# Designing a minibinder for a WbuC family cupin

The target is a bacterial cupin fold metalloprotein of the WbuC family.

Target sequence: MRGEILFRRFLRSRINMDLLLNKVSEEVFVAQDEIVCFGLKEIKFIKECALKNRRGRARICAHKNTNDTLHQMLIGIRADSYIRPHKHEKKVESFHLVEGAADIVILNDAGDISDVIELSSEGSFFYRLAQPRYHTLLINSPVLVIHEVTNGPFDRTQINLASFSPPEGDSATVDYIKKLRLKVKLWKNDYAH

Starting binder sequence: MDEEEEALFRFLADPLDEMSEEGLSDEEMVNNLQFILYNDEDYRGNYTEETLRRILRRWKEER

Folding the sequences together gives this model.
């Protein structure tokens, strides 16, 4: 029998004593409490995680198991985080803006912009997509905080990554996002008229 | 010898090693693997919960 080092992945922030979190990874926490509330303490925590993490993101999951039928997450995403364009075959995705600003970019199969949804304090605070459309997120603040609601159970087979986009970690991702941001800017100018 | 399952095994090996240090039950480990894959947009293979349980059994046999 091998000895093991016991690390308690459950944590309760000294500032945020209201939730007991199971730390699954540096990016993923699962709330253990029977009643889960997300407030300013949780927002601060998740932003700090997103800022320090290599991929620039972190989430607190309110659902205890990925087989739950309703998934609710508080997510922090740093401005330089790359979210590869993807689509869900049967999943309904929704975001509520909590803090910051972003553009949700809807793309056709060729990778061209078909729509842009502005999430900001002065624009939309809610977004819902129930159809299998390629989409990604461009963060327009130092950190974005959203509350995501989606249906479960989780089924990875329903996610299709866009072949027109570079995989995460590829050297092409920086130039891809730079070009996409320019295309969004041009799209907004055309659409505004 | 499913190539997708082999790739997934290699992807999850480090997370599995980390979890073993925490005294988690098999059910807790499978649940954590689901959350990890749920969050990782870069893993491209398909899998089921049954696949994860096979991977866990293999990892335990090989450690």
């Amino acid at each position: 029998m091998r000895g093991e080092i016991l690390f308690r992945r459950f944590l309760r922030s000294r500032i945020n004593m209201d939730l007991l979190l199971n730390k699954v990874s540096e990016e993923v926490f699962v709330a253990q409490d029977e009643i889960v509330c997300f407030g300013l303490k949780e927002i601060k925590f998740i932003k700090e995680c997103a800022l320090k993490n290599r991929r620039g993101r972190a989430r607190i999951c309110a659902h205890k198991n990925t087989n739950d039928t309703l998934h609710q997450m508080l997510i922090g995403i740093r401005a330089d985080s790359y979210i590869r364009p993807h689509k869900h075959e049967k999943k309904v995705e929704s975001f509520h803006l909590v803090e910051g600003a972003a553009d949700i970019v809807i793309l056709n199969d060729a990778g061209d912009i078909s729509d842009v949804i502005e999430l900001s304090s002065e624009g939309s605070f809610f977004y819902r997509l129930a159809q299998p459309r390629y989409h990604t997120l461009l963060i327009n603040s130092p950190v974005l905080v959203i509350h995501e609601v989606t249906n479960g159970p989780f089924d990875r087979t329903q996610i299709n990554l866009a072949s027109f986009s570079p995989p995460e970690g590829d050297s092409a991702t920086v130039d891809y996002i730079k070009k996409l941001r320019l295309k969004v800017k041009l799209w907004k100018n055309d659409y505004a008229h | 010898m499913d190539e997708e399952e082999e790739a997934l095994f290699r992807f999850l090996a480090d997370p599995l090693d980390e979890m073993s240090e925490e005294g988690l039950s098999d059910e807790e480990m499978v649940n954590n693997l689901q959350f990890i894959l749920y969050n990782d947009e870069d893993y491209r293979g398909n899998y089921t919960e049954e696949t994860l349980r096979r991977i866990l059994r293999r990892w335990k046999e090989e450690r």

None of these binders has been made or tested; all structures and binding effects are computed predictions.

## The binder's second helix

Does the L37W variant outperform the starting design?

Result: No, it is predicted to underperform. Binder Leu37 only grazes target Arg156, yet with tryptophan the binder cannot be placed reliably. The ring may be too bulky, but the contacts do not settle this.

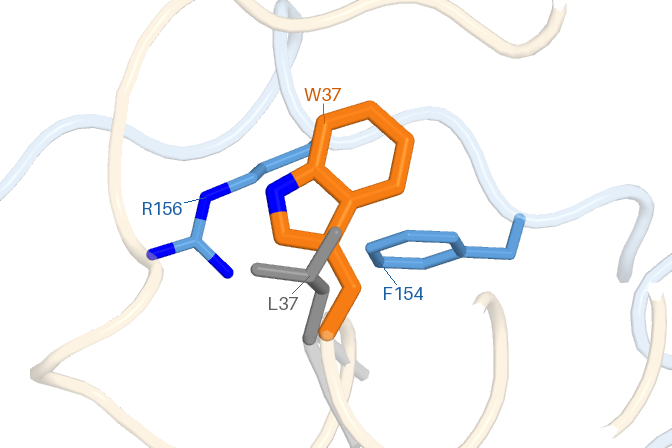
L37W near target Phe154 and Arg156, with the old side chain gray, the new one orange and target residues blue. Only one of the repeated predictions is pictured each time, with dashes for its possible hydrogen bonds; a bond that most other predictions lack is treated as absent in the text.

True or false: Y38Q costs the binder some binding.

Result: False; predicted binding improves, and this becomes the best design so far. Binder Tyr38 hydrogen-bonds to target His63 and rests against His71 and Phe154. Glutamine bonds to both histidines and touches Thr66 and Phe154, suggesting that a flexible amide suits this polar spot. Binder Asn32 also gains a hydrogen bond to target Asn22.

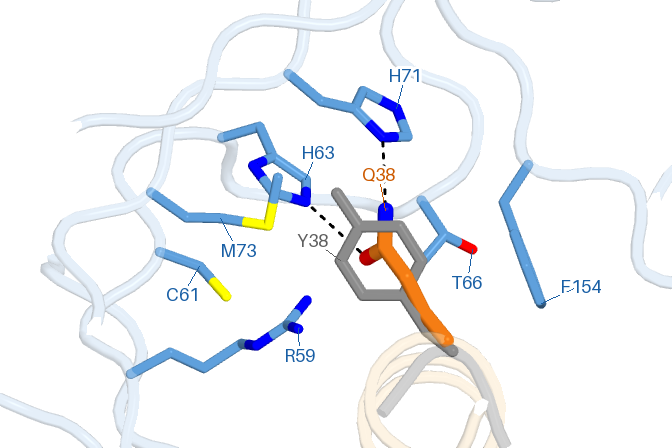
Y38Q with target His63, Thr66, His71 and Phe154.

Is a variant with F35L, Q38Y and Y43G worse than the best design so far?

Result: Yes, it is predicted to be worse. Binder Leu35 keeps target Thr66 and gains a backbone bond to Arg59, but loses phenylalanine's other contacts. Tyr38 bonds to target His71 but not His63, and Gly43 loses a backbone bond to target Arg156. Undoing Y38Q plausibly contributes, though no mutation is isolated here.

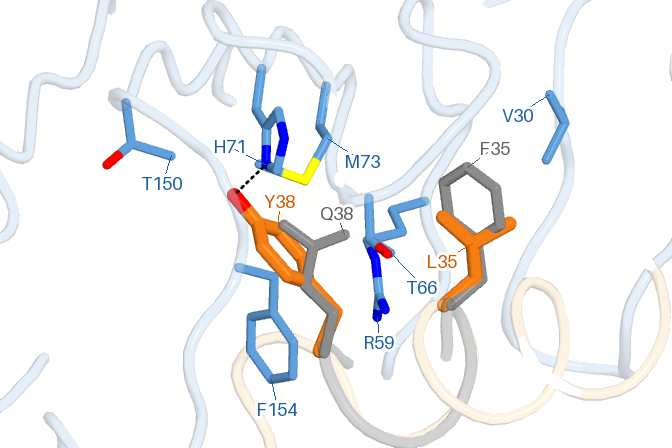
F35L and Q38Y with target Val30, Arg59, Thr66 and His71.

Does combining F35L, N39A and G45Q beat the best design so far?

Result: Yes, by a large predicted margin, and all three are carried forward. Binder Leu35 lies against target Val30, Asn65 and Thr66. Ala39 gives up asparagine's hydrogen bond to target Glu27 but still touches Val28 and bonds to Arg59 through its backbone. Gln45 brushes the target loop around Gln158, where glycine had no lasting contact.

The binder also repositions, bringing its Glu18 to target Glu26 and its Ile36 to Ser25. Smaller side chains at 35 and 39 may let the helix seat better, but the credit belongs to the combination.

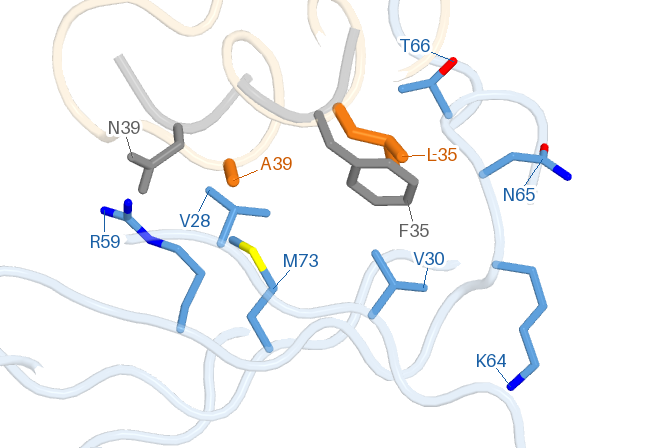
F35L and N39A with target Val28, Val30, Arg59 and Thr66.

## The binder's acidic loop and nearby helices

True or false: D40N with Y47W weakens binding.

Result: True, binding is predicted to drop. Binder Asp40 forms salt bridges with target Arg55 and Arg57, whereas neutral Asn40 only hydrogen-bonds to Arg55. Trp47 reaches target Phe154 and Arg156, which Tyr47 does not. The lost charge may outweigh that added contact.

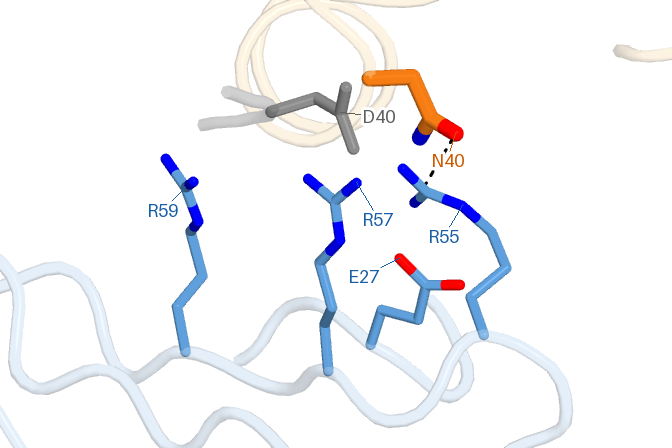
D40N with target Glu27, Arg55, Arg57 and Arg59.

Is the variant with F11W and Q34S a worse binder than the best design so far?

Result: Yes, it is modelled as worse. Binder Phe11 leans on target Arg55, while Trp11 finds no steady partner. Ser34 turns glutamine's glancing contact with target Thr66 into a hydrogen bond, but the binder moves and its Glu18 leaves target Glu26. A new hydrogen bond need not improve the whole interface.

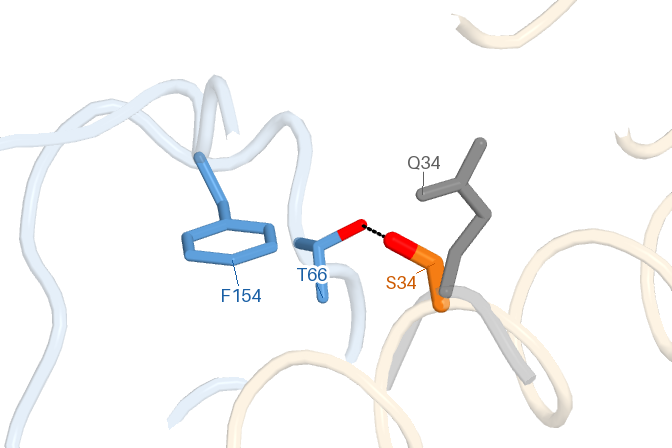
Q34S with target Thr66 and Phe154.

Do F11H and L35R together outperform the best design so far?

Result: No, predicted binding is far worse. Binder His11 loses the contact with target Arg55. Arg35 keeps target Val30 and Thr66 and bonds to the backbone of His63 and Lys64, but puts a charge beside Val28 and Val30. Shielding that charge from water may be costly, though either mutation could be responsible.

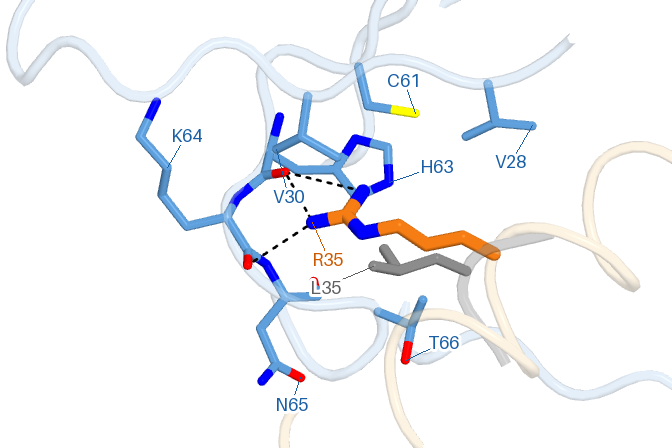
L35R with target Val28, Val30, His63, Lys64 and Thr66.

True or false: D40N alone costs some binding.

Result: True, a loss is predicted. Binder Asn40 merely skims target Arg55 and Glu168, the salt bridges to Arg55 and Arg57 vanish, and the binder shifts. Asparagine is close to aspartate in size, so attraction to the arginines appears to matter more than repulsion from nearby target Glu27.

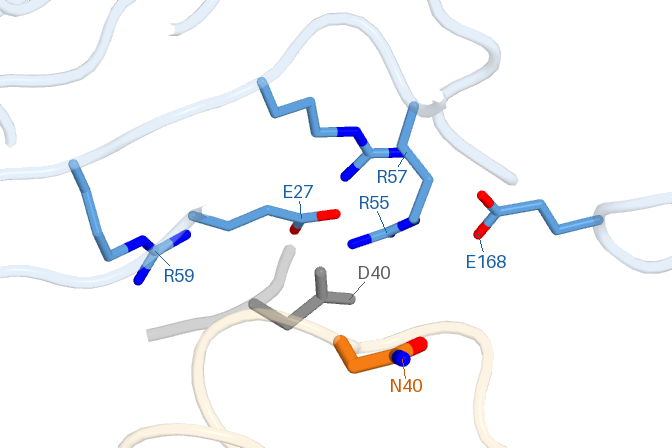
D40N with target Glu27, Arg55, Arg57 and Glu168.

Is the variant with E18V and E41L worse than the best design so far?

Result: Yes, far worse in the prediction. Binder Val18 loses glutamate's hydrogen bond to the backbone of target Glu26. Leu41 replaces salt bridges to target Arg57 and Arg59 with faint contacts, and binder Arg44 loses its bridge to target Glu148. Hydrocarbon side chains cannot supply such polar interactions, which probably explains the drop.

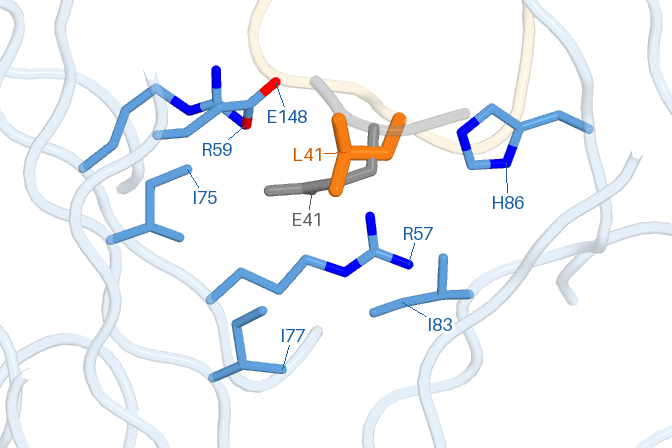
E41L with target Arg57, Arg59, Ile83, His86 and Glu148.

Does pairing E18T with E41Y improve on the best design so far?

Result: No, it is expected to underperform. Binder Thr18 makes no lasting contact. Tyr41 meets target His86 and forms a backbone bond to Arg156 in an altered pose, without glutamate's salt bridges. Hydroxyl groups seem not to replace these acids either, although the two positions remain unseparated.

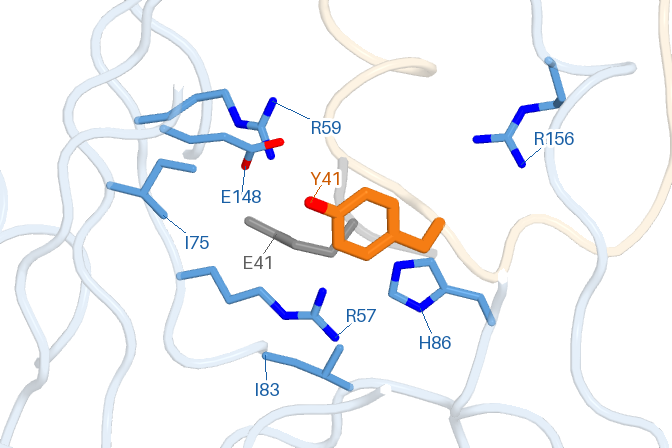
E41Y with target Arg57, Arg59, His86 and Arg156.

True or false: I36N with A39Y sacrifices binding.

Result: True, and the predicted loss is large. Binder Ile36 sits against target Val24 and Ser25, and Ala39 against target Val28 and Arg59. The variant has no dependable bound arrangement, so its contacts offer no explanation. Lost hydrophobic contact at 36 and crowding at 39 are both plausible.

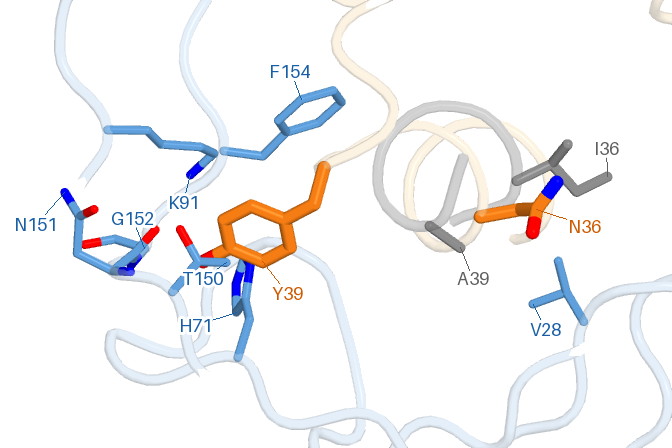
A39Y and I36N laid onto the earlier design's pose, with target Val28, His71, Thr150 and Phe154.

## Around the binder's loop, positions 42 to 47

Is the R44Q variant worse at binding than the best design so far?

Result: Yes, computed binding is weaker. Binder Arg44 forms a salt bridge with target Glu148, while Gln44 hydrogen-bonds to target Arg84 instead. The binder moves and its Glu18 leaves target Glu26, suggesting that the charge pair helps hold the whole binder in place.

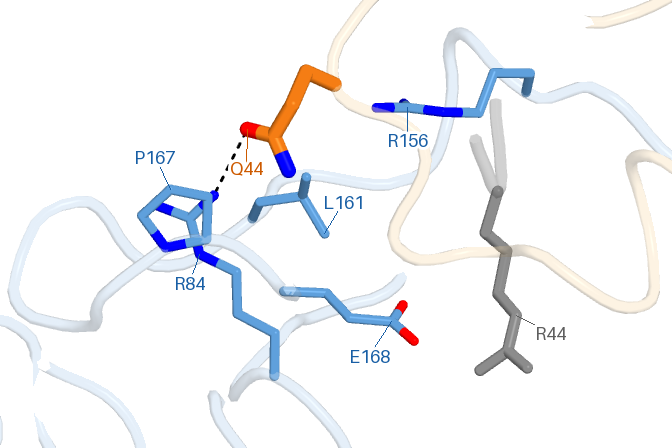
R44Q with target Arg84, Arg156 and Glu168, the old binder laid onto the new pose.

Does D42F outperform the best design so far?

Result: No, it is predicted to fall far short. Binder Asp42 makes a salt bridge to target Arg57, touches Ile83 and bonds to the backbone of Arg84. Phe42 only brushes target Arg156 and Leu161 as the binder shifts. A small acid seems to suit this site despite nearby target Glu168.

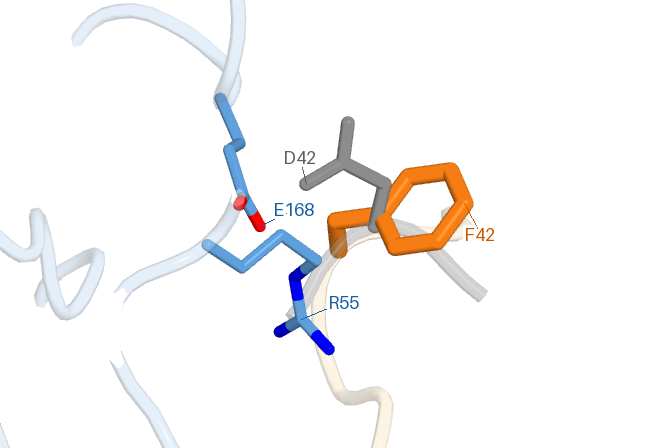
D42F with target Arg55 and Glu168, the old binder laid onto the new pose.

True or false: N46T with Y47W costs the binder some binding.

Result: False; predicted binding improves, and both mutations join the best design so far. Binder Asn46 lies along target Phe154, Asp155 and Arg156. Thr46 keeps Asp155 and hydrogen-bonds to the backbone of target Thr157 through both its backbone and its hydroxyl. Binder Ala39 also gains contact with target Met73. Neither Tyr47 nor Trp47 steadily touches the target here, so the contacts point toward threonine, but the mutations are not tested apart.

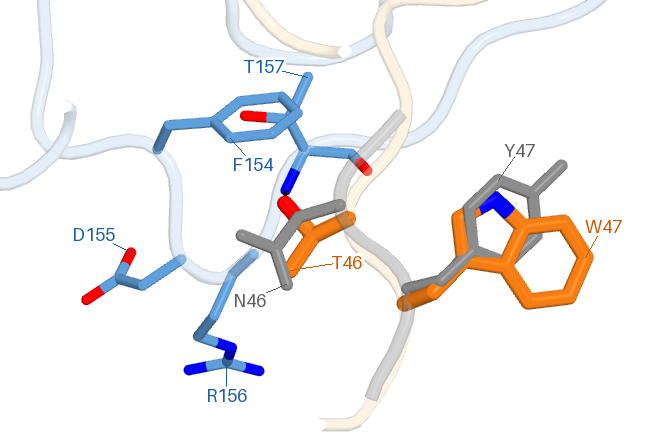
N46T and Y47W with target Phe154, Asp155, Arg156 and Thr157.

Is the R44H variant worse than the best design so far?

Result: Yes, it is predicted to be far worse. Binder Arg44 rests on target His88 and pairs with Glu148. His44 has only a backbone bond to target Arg156, and the displaced binder loses the bridge from its Asp14 to target Arg54. Histidine, shorter and mostly neutral, probably lacks the necessary reach and charge.

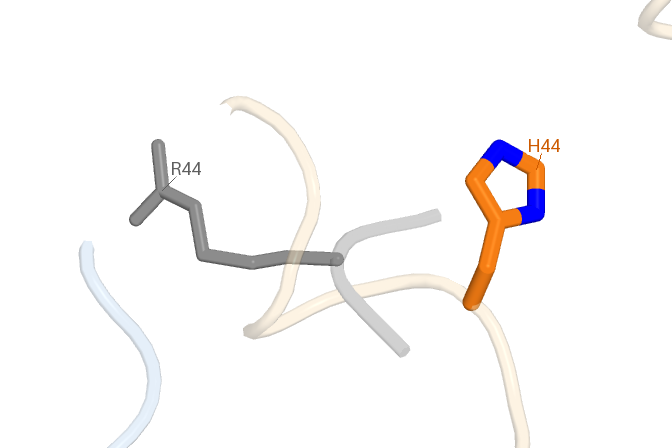
R44H with the old binder laid onto the new pose and no target residue near enough to draw.

Do M19N and R44Q together beat the best design so far?

Result: No, modelled binding is far weaker. Binder Met19 grazes target Val24, whereas Asn19 bonds to its backbone and touches target Lys23. Gln44 meets target Ile159 in place of His88 and Glu148, and the binder shifts. Losing Arg44 again accompanies a decline, though the share due to M19N is unknown.

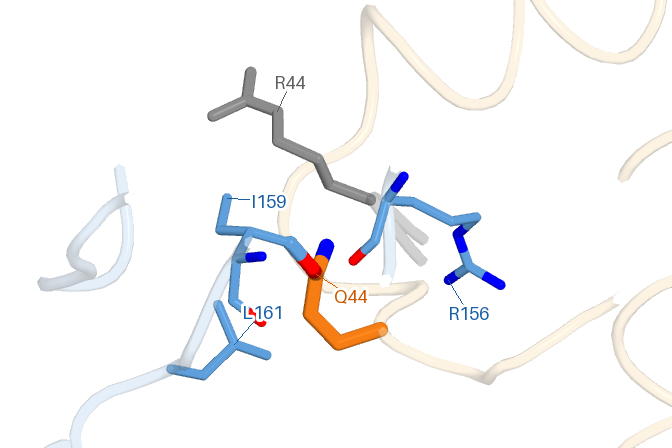
R44Q with target Arg156, Ile159 and Leu161, the old binder laid onto the new pose.

## The whole interface

The best design overall carries F35L, Y38Q, N39A, G45Q, N46T and Y47W. It is predicted to bind far better than the start, with a confidently modelled interface.

Final binder sequence: MDEEEEALFRFLADPLDEMSEEGLSDEEMVNNLQLILQADEDYRQTWTEETLRRILRRWKEER

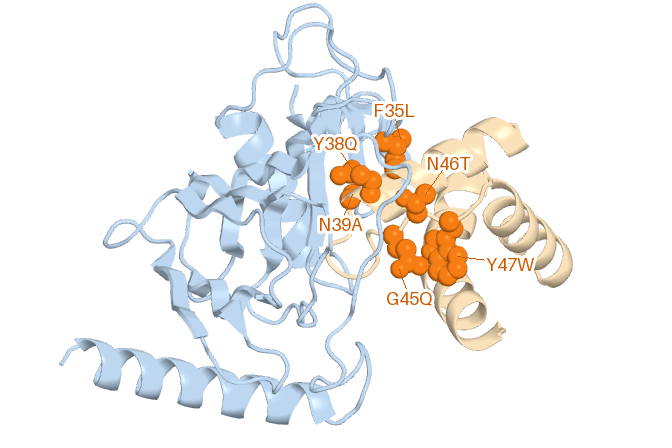
The final complex, with the target pale blue, the binder pale orange and side chains that differ from the start as orange spheres.

The predictions favor a binder loop that complements the target's charges. Binder Asp40, Glu41 and Asp42 face the cluster of target Arg55, Arg57 and Arg59, while binder Arg44 reaches target Glu148. Single mutations support keeping the acids at 40 and 42 and the long, positive side chain at 44; the evidence for Glu41 is mixed with that for Glu18. Further along, polar Gln45 and Thr46 bond to the target backbone at Ile159 and Thr157.

On the second helix, the predictions favor glutamine at 38 beside target His63 and His71, and leucine over tryptophan at 37. Combined mutations also suggest aliphatic residues at 35 and 36 and a small one at 39, against target Val30, Val24 and Val28 respectively. On the first helix, the best design keeps Phe11, pairs Asp14 with target Arg54 and bonds Glu18 to the backbone of target Glu26.

The predictions argue against neutralizing the loop's charges and, less directly, against a charge at 35, a polar residue at 36 or a large ring at 39. They also disfavor gaining a local hydrogen bond at the cost of the loop's salt bridges.